# Nanobody changes against an archaeal cob(I)yrinic acid a,c-diamide adenosyltransferase

The target was an archaeal cob(I)yrinic acid a,c-diamide adenosyltransferase, with the sequence: MTTVHVYTGNGGGKTTAALGVALRSAGWKRKTVFIQFMKGRPTGELKAAKQLAPFLEIKQFGGREFVNLRKPSSADKKRAGKALDYARKALAQKPDLLVLDEANLAAAIGLVGPAEVLALARAAPKKTRIILTGRNAPKEFVAAADFVSEIRDVKRPRAGTKPVKGIEY

The starting nanobody, numbered sequentially rather than by an antibody scheme, was: QVQLVESGGGLVQAGDSLRLSCAASGRTFSIDTMGWFRQAPGKERERVASIRVIDGDTDYADSVKGRFTISRDNAKRTLYLQMNTLKPEDTAVYYCAAKGEDSLQYWGQGTQVTVSS

Backbone model:
């Protein structure tokens, strides 16, 4: 199995940390496929990825609707399945880095099976490094990972603070 | 932790209007999307309306298009649902929801709306 990193915890910065690795990888002309579960909004990193092509591809597989975290819909599961299918196809191209953003939460709430994600990691080329991000990483991911980082929520602003373009999206 | 508190529910007659409010408190990531959901007895929770914070893009369930309007007051950090031309079919518990950039969802306790014939 290739080297697997898990970025988990309740604090902000998990996706940003993975984007930092992707940026470093792109700087060395290495290829990253960055797949986002449960996300579907315009962001600064989507724009930046176009400028870094072909070294960084970011693909979102979230819809507009809120995922019911206790009882995800069949539509939510179908979108998550498409994200996994895209990841399997991307591995055939032997990228240097595959990021499965929010895969931890997606697995924790049953959008995808933890075993399905780990099977994808076992099938990956040895050169392909894998990063799994999101809160509530399944125990199976933590046990299988070579590196686990936890970002803790120590302090946050008041709820409803408007997001800042370029910093928070 | 984030708390969402709904208000403005009640008993009204068909054809009436009602305005729901949702106040956010606590601490969280940046909010990506806010929305109103409802659950009638014996039915699954359904989306009524949503608004994306960064650009104000709105979306409505077909059953409420043209009658309901979602809006957000950035200064007060309050989400609203204006419900016009209410029907008995609109009877439900209405929930405020917010989705953060961390994909975490926050839900209110709900407010009852009852529309009598």
């Amino acid at each position: 199995m290739t080297t697997v990193h898990v970025y988990t915890g309740n604090g902000g910065g998990k996706t940003t940390a993975a984007l930092g690795v992707a940026l470093r990888s792109a700087g060395w002309k290495r290829k990253t496929v960055f797949i986002q579960f449960m996300k579907g909004r315009p962001t600064g990193e989507l724009k930046a990825a176009k400028q870094l092509a072909p070294f960084l591809e970011i693909k979102q597989f979230g819809g507009r609707e809120f995922v019911n975290l206790r009882k995800p819909s069949s539509a939510d599961k179908k979108r998550a399945g498409k994200a996994l299918d895209y990841a399997r196809k991307a591995l055939a191209q032997k990228p240097d880095l595959l990021v499965l953003d929010e895969a931890n939460l997606a697995a924790a709430i049953g959008l995808v099976g933890p075993a399905e994600v780990l099977a994808l990691a076992r099938a990956a080329p040895k050169k392909t490094r894998i990063i799994l991000t999101g809160r509530n990483a399944p125990k199976e991911f933590v046990a299988a990972a070579d590196f686990v980082s936890e970002i803790r929520d120590v302090k946050r602003p008041r709820a409803g603070t408007k997001p800042v373009k370029g910093i928070e999206y | 932790q984030v708390q969402l508190v709904e208000s403005g529910g009640g008993l009204v007659q068909a054809g009436d209007s009602l305005r729901l409010s949702c106040a956010a408190s606590g601490r969280t990531f940046s909010i990506d999307t806010m929305g109103w959901f409802r659950q009638a007895p014996g039915k699954e929770r359904e989306r009524v309306a949503s608004i994306r914070v960064i650009d104000g893009d709105t979306d409505y369930a077909d059953s409420v298009k043209g009658r309901f309007t979602i809006s957000r007051d950035n200064a007060k950090r309050t989400l609203y649902l204006q419900m016009n031309t209410l029907k008995p079919e609109d009877t439900a518990v209405y929930y405020c929801a917010a989705k953060g950039e961390d994909s975490l969802q926050y839900w209110g306790q709900g407010t009852q709306v009852t529309v009598s014939s």

All structures and binding changes described here are computational predictions, not experimental observations.

## CDR2 and CDR3 around target R41 and E102

The first candidate combined R52Y/A97R/S103H. Binder R52 had grazed target G40 to P42, A97 had rested on target F66, and S103 had hydrogen-bonded to target E102. The combination weakened predicted affinity. No reliable pose emerged, so the loss could not be traced to any one change.

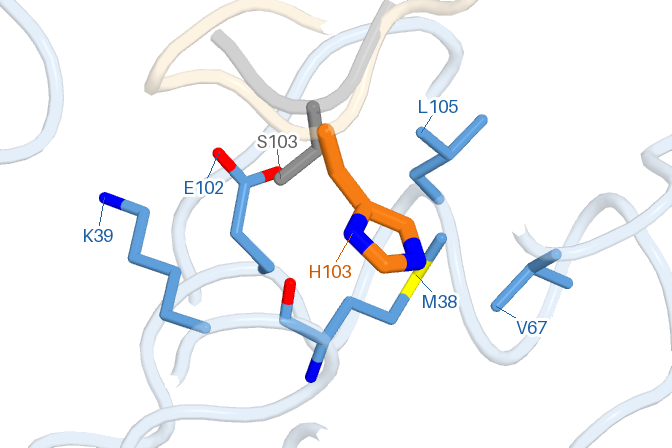
S103H overlaid on the earlier pose near target M38, E102 and L105, with the old side chain gray, the new one orange and target residues blue. The close-ups each come from a single predicted structure, whose polar contacts are dashed; some don't hold up in repeat predictions, and the text doesn't count them.

The next candidate paired S103H with I54P, where binder I54 had touched target P42 and Y169. Judged against the running best, still the starting design, the predicted effect was about neutral. P54 lay against target P163 and Y169, and H103 against target M38, E102 and L105. The salt bridge from binder E101 to target R41 disappeared, so gains and losses may have cancelled.

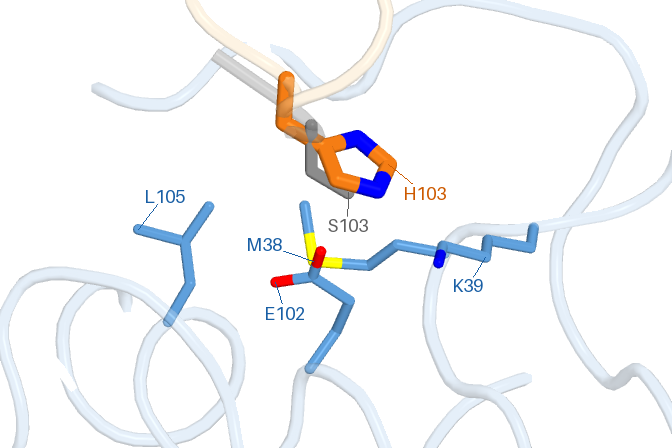
S103H near target M38, K39, E102 and L105.

S103H alone, again replacing the serine bonded to target E102, was expected to raise affinity and became the running best. Histidine hydrogen-bonded to the target M38 backbone and contacted M38, E102 and L105. The pose shifted, and binder D32 and E101 lost their salt bridges to target R41. The larger, polar ring probably filled this site better than serine, and I54P had apparently offset that benefit.

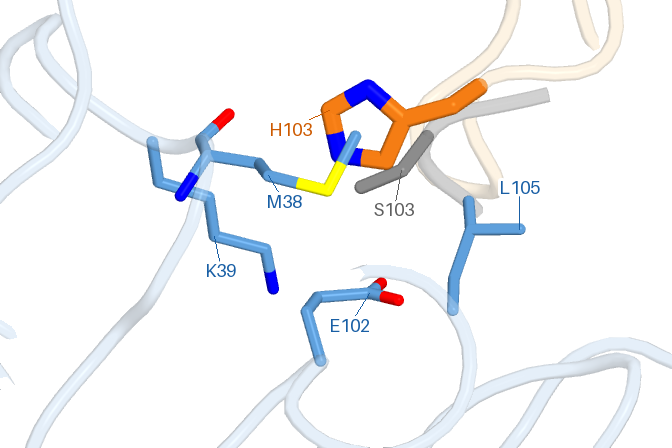
S103H with target M38, K39, E102 and L105.

## CDR1 and CDR2 around target F66, P163 and R41

G35S altered a binder glycine that only brushed target F66. The predicted outcome was a large decline, with no dependable pose. The contacts did not explain it, although there may have been no room for a side chain.

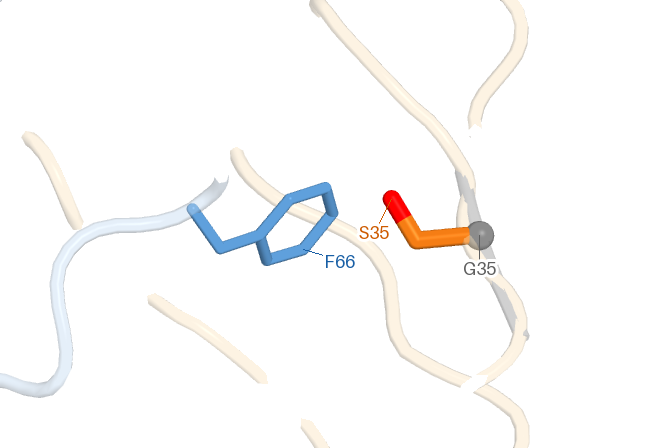
G35S overlaid on the earlier pose beside target F66.

F29Y added a hydroxyl to a binder ring lying against target P157, T161, K162, P163 and E168. It did essentially nothing to predicted binding and was not kept. Tyrosine preserved those contacts and hydrogen-bonded to target E168. The new bond may only have repaid the cost of removing water from the hydroxyl.

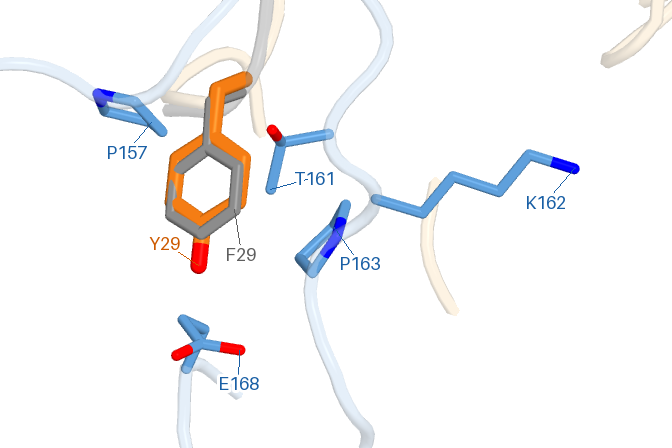
F29Y among target P157, T161, K162, P163 and E168.

R52E reversed the charge of a binder arginine that now leaned on target R41 and P42 and hydrogen-bonded to the P42 backbone. This weakened predicted affinity and left the pose uncertain. An acid might seem suited to target R41, but the bulk or hydrogen bonding of the old side chain possibly mattered more.

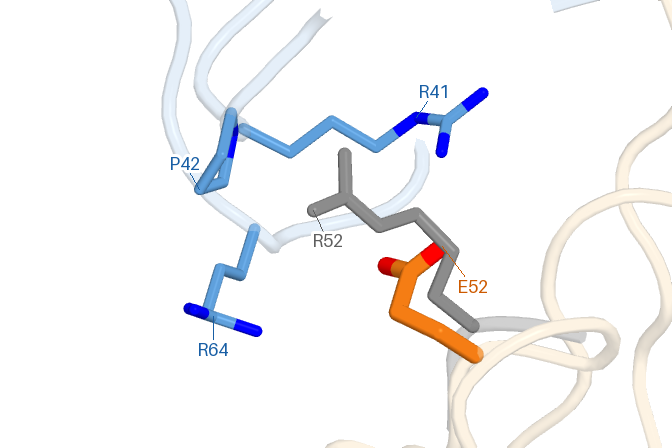
R52E near target R41, P42 and R64.

## CDR3 beside target N10 and R135

L104R replaced a binder leucine that scarcely reached target R135. Its predicted effect, judged against the running best, was an improvement, and it was carried forward. In a shifted pose, R104 hydrogen-bonded to target N10, while binder G26 and R27 regained bonds to the backbone of target A159 and R156. These gains apparently outweighed repulsion from nearby target R135 and R156.

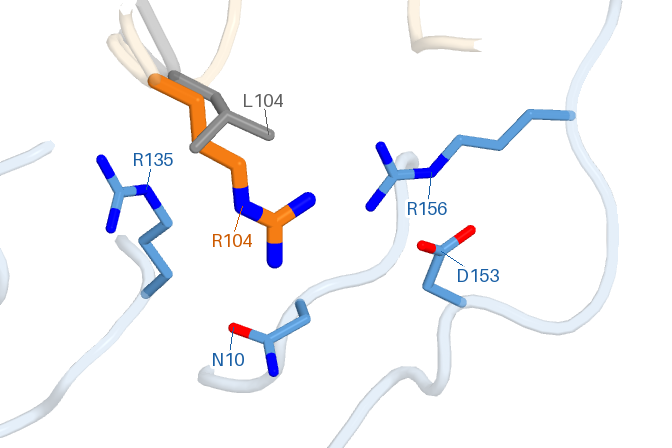
L104R near target N10, R135, D153 and R156.

## CDR1 and CDR2 across the target loops

In T33L/D59E, binder T33 had contacted target F66, and D59 target R64. The pair was expected to raise affinity, and both changes were kept. L33 touched target R64 as well as F66, E59 stayed on R64, and binder S50 gained a hydrogen bond to it, although the G26 and R27 bonds were lost again. Leucine may have covered F66 better, but neither change was tested alone.

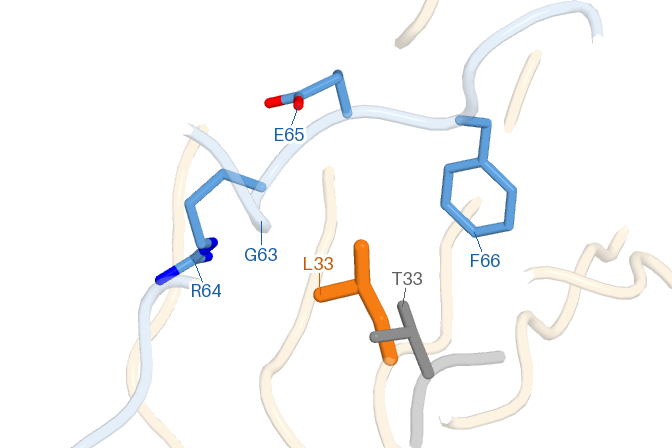
T33L beside target R64, E65 and F66.

F29G/L33K removed the binder ring lying along target P157 to E168 and the leucine touching target R64 and F66. The predicted outcome was a steep decline. G29 only skimmed target R156 and P157. K33 still met target F66 and bonded to the R64 backbone, but binder S50 and D57 lost their hydrogen bonds to R64. Losing nonpolar surface at either position could have been responsible.

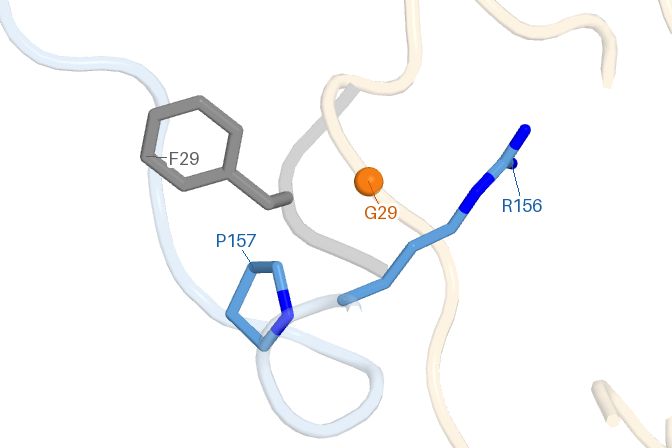
F29G near target R156 and P157, with the old binder overlaid on the new pose.

F29R/S50E replaced the same ring and the binder serine bonded to target R64. The pair greatly reduced predicted binding. R29 made only marginal contact with target D153 and R156, while E50 lay against target F66 and bonded to its backbone. The neutral tyrosine result and both losses were consistent with an aromatic preference at position 29, though each loss involved a second change.

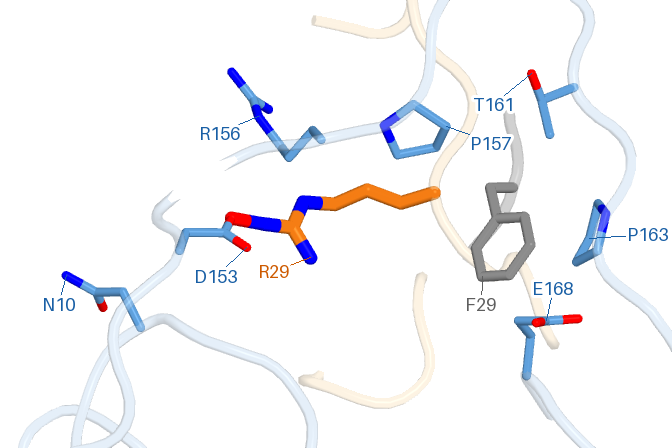
F29R near target D153, R156, P157 and P163.

The next candidate was R52Y/I54P/A97R. Binder R52 had bonded to the target G40 backbone and sat near target R41 and R64, I54 had touched target R41, P42 and Y169, and A97 target F66. The trio improved predicted affinity and became the running best.

The pose shifted, with Y52 against target R41, P54 against target P163 and Y169, and R97 against target F66. The backbone contacts made by binder G26 and R27 returned. Tyrosine may have relieved repulsion from the target arginines while retaining bulk, but no single change could be credited. All three had appeared in earlier candidates that brought no gain, suggesting that their value depended on context.

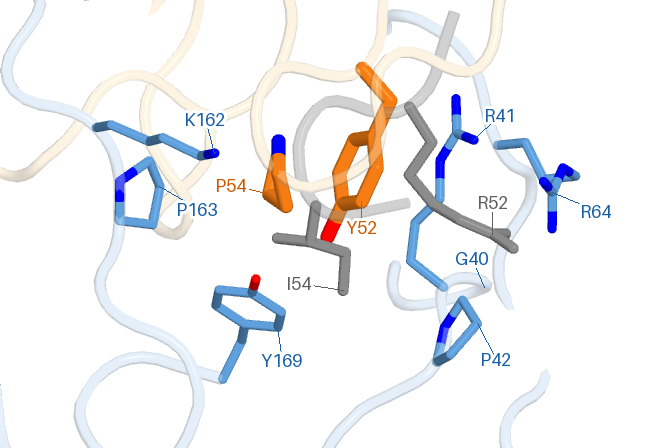
I54P and R52Y near target R41, R64, P163 and Y169.

In G26V/S30A/P54S, binder G26 had formed a backbone hydrogen bond with target A159, S30 had touched target P163 and bonded to E168, and P54 had rested on target P163 and Y169. Against the running best, the predicted effect was a large reduction. V26 found no stable contact, A30 and S54 made only glancing ones, and binder R27 and T28 lost their bonds to the target backbone. The hold on this target loop had probably loosened at several points.

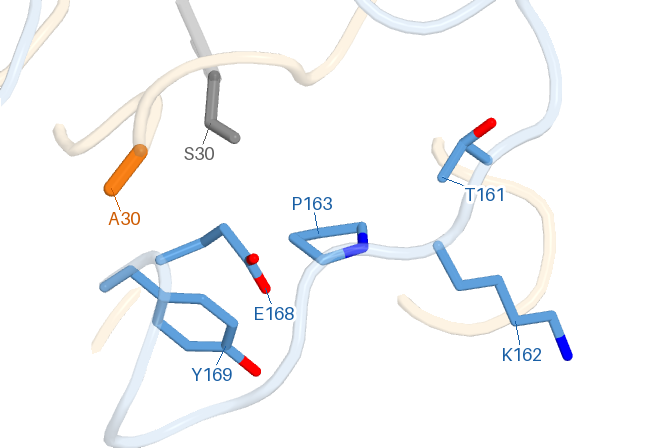
S30A near target K162, P163, E168 and Y169.

## CDR3 and its partners in CDR1 and CDR2

S30A/L33N/R104M replaced the binder serine bonded to target E168, the leucine against target E65 and F66, and the arginine that now bonded to the target N10 backbone and formed a salt bridge with D153. It was expected to lower affinity sharply. A30 touched only target P163, N33 only F66, and M104 only R135. Binder H103 also lost its bond to target M38. The missing polar contacts were a plausible shared cause.

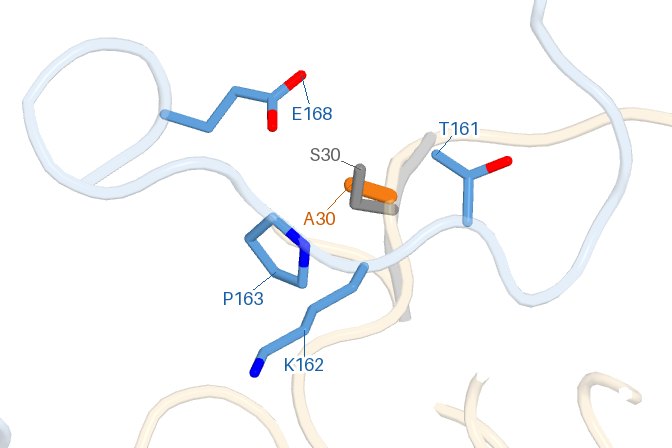
S30A near target T161, K162, P163 and E168.

D57N/R97S/D102N removed three binder charges. D57 had formed salt bridges with target R41 and R64, R97 had touched target F66, and D102 had lain against target R135 with a backbone hydrogen bond. The predicted outcome was a large decline. N102 gained hydrogen bonds to target N10, G11 and K14, and S97 stayed on F66, but N57 hardly reached R64 and the bond from binder H103 to M38 vanished. The lost salt bridges may have outweighed the new bonds.

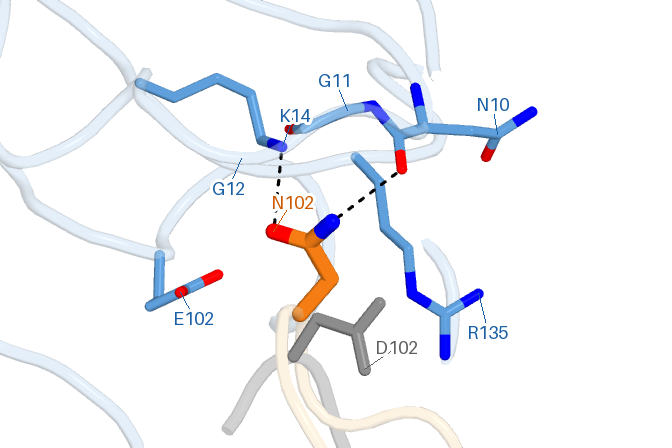
D102N near target N10, G11, K14 and R135.

In Y52H/H103Y/R104A, binder Y52 had contacted target R41, H103 had bonded to the target M38 backbone, and R104 had engaged target N10 and D153. The combination reduced predicted binding. H52 remained on R41, and Y103 spread across target M38, V67, L69 and L105 without the backbone bond. A104 only grazed target R135. Wider nonpolar contact apparently did not compensate for the lost polar interactions, although the changes were not separated.

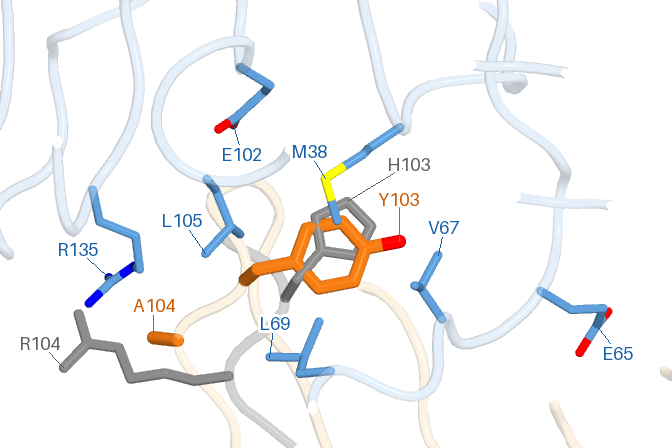
H103Y and R104A near target M38, V67, L69, L105 and R135.

## The interface as a whole

The best design carried T33L/R52Y/I54P/D59E/A97R/S103H/L104R. It had a confidently modelled interface and was predicted to bind far better than the starting nanobody.

Its sequence was: QVQLVESGGGLVQAGDSLRLSCAASGRTFSIDLMGWFRQAPGKERERVASIYVPDGDTEYADSVKGRFTISRDNAKRTLYLQMNTLKPEDTAVYYCRAKGEDHRQYWGQGTQVTVSS

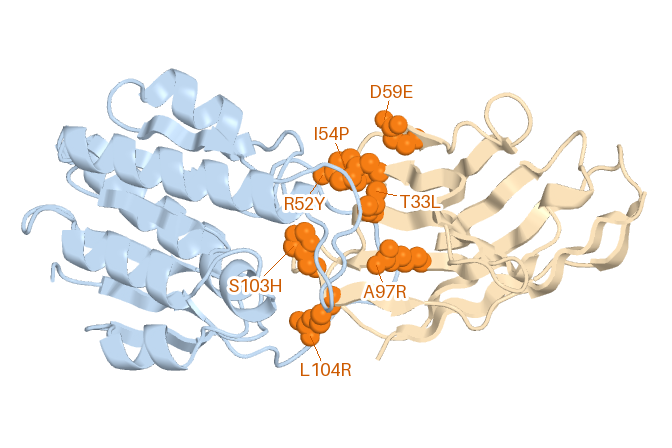
The whole final complex, with the target pale blue, the binder pale orange and side chains that differ from the start shown as orange spheres.

The predictions most clearly favored two CDR3 side chains, each introduced alone. Histidine at binder position 103 lay against target M38 and L105 and bonded to the M38 backbone. Arginine at 104 reached target N10 and D153 despite neighboring positive charges.

With support mostly from combined changes, the predictions also favored covering target F66 with binder L33, F37, R97 and K99, and meeting target R41 and R64 with an acid at binder 57 and tyrosine at 52. Along target R156 to Y169, they favored glycine at binder 26 for backbone pairing, serine at 30 for E168, and proline at 54 against P163 and Y169. An aromatic ring appeared to suit binder 29, although it ended up against target G11 and G12.

The predictions argued against serine at binder 35, glutamate at 52, and combinations that removed the ring at 29, the leucine at 33 or the polar anchors at 30, 57, 103 and 104. An added hydrogen bond did not by itself ensure better predicted binding.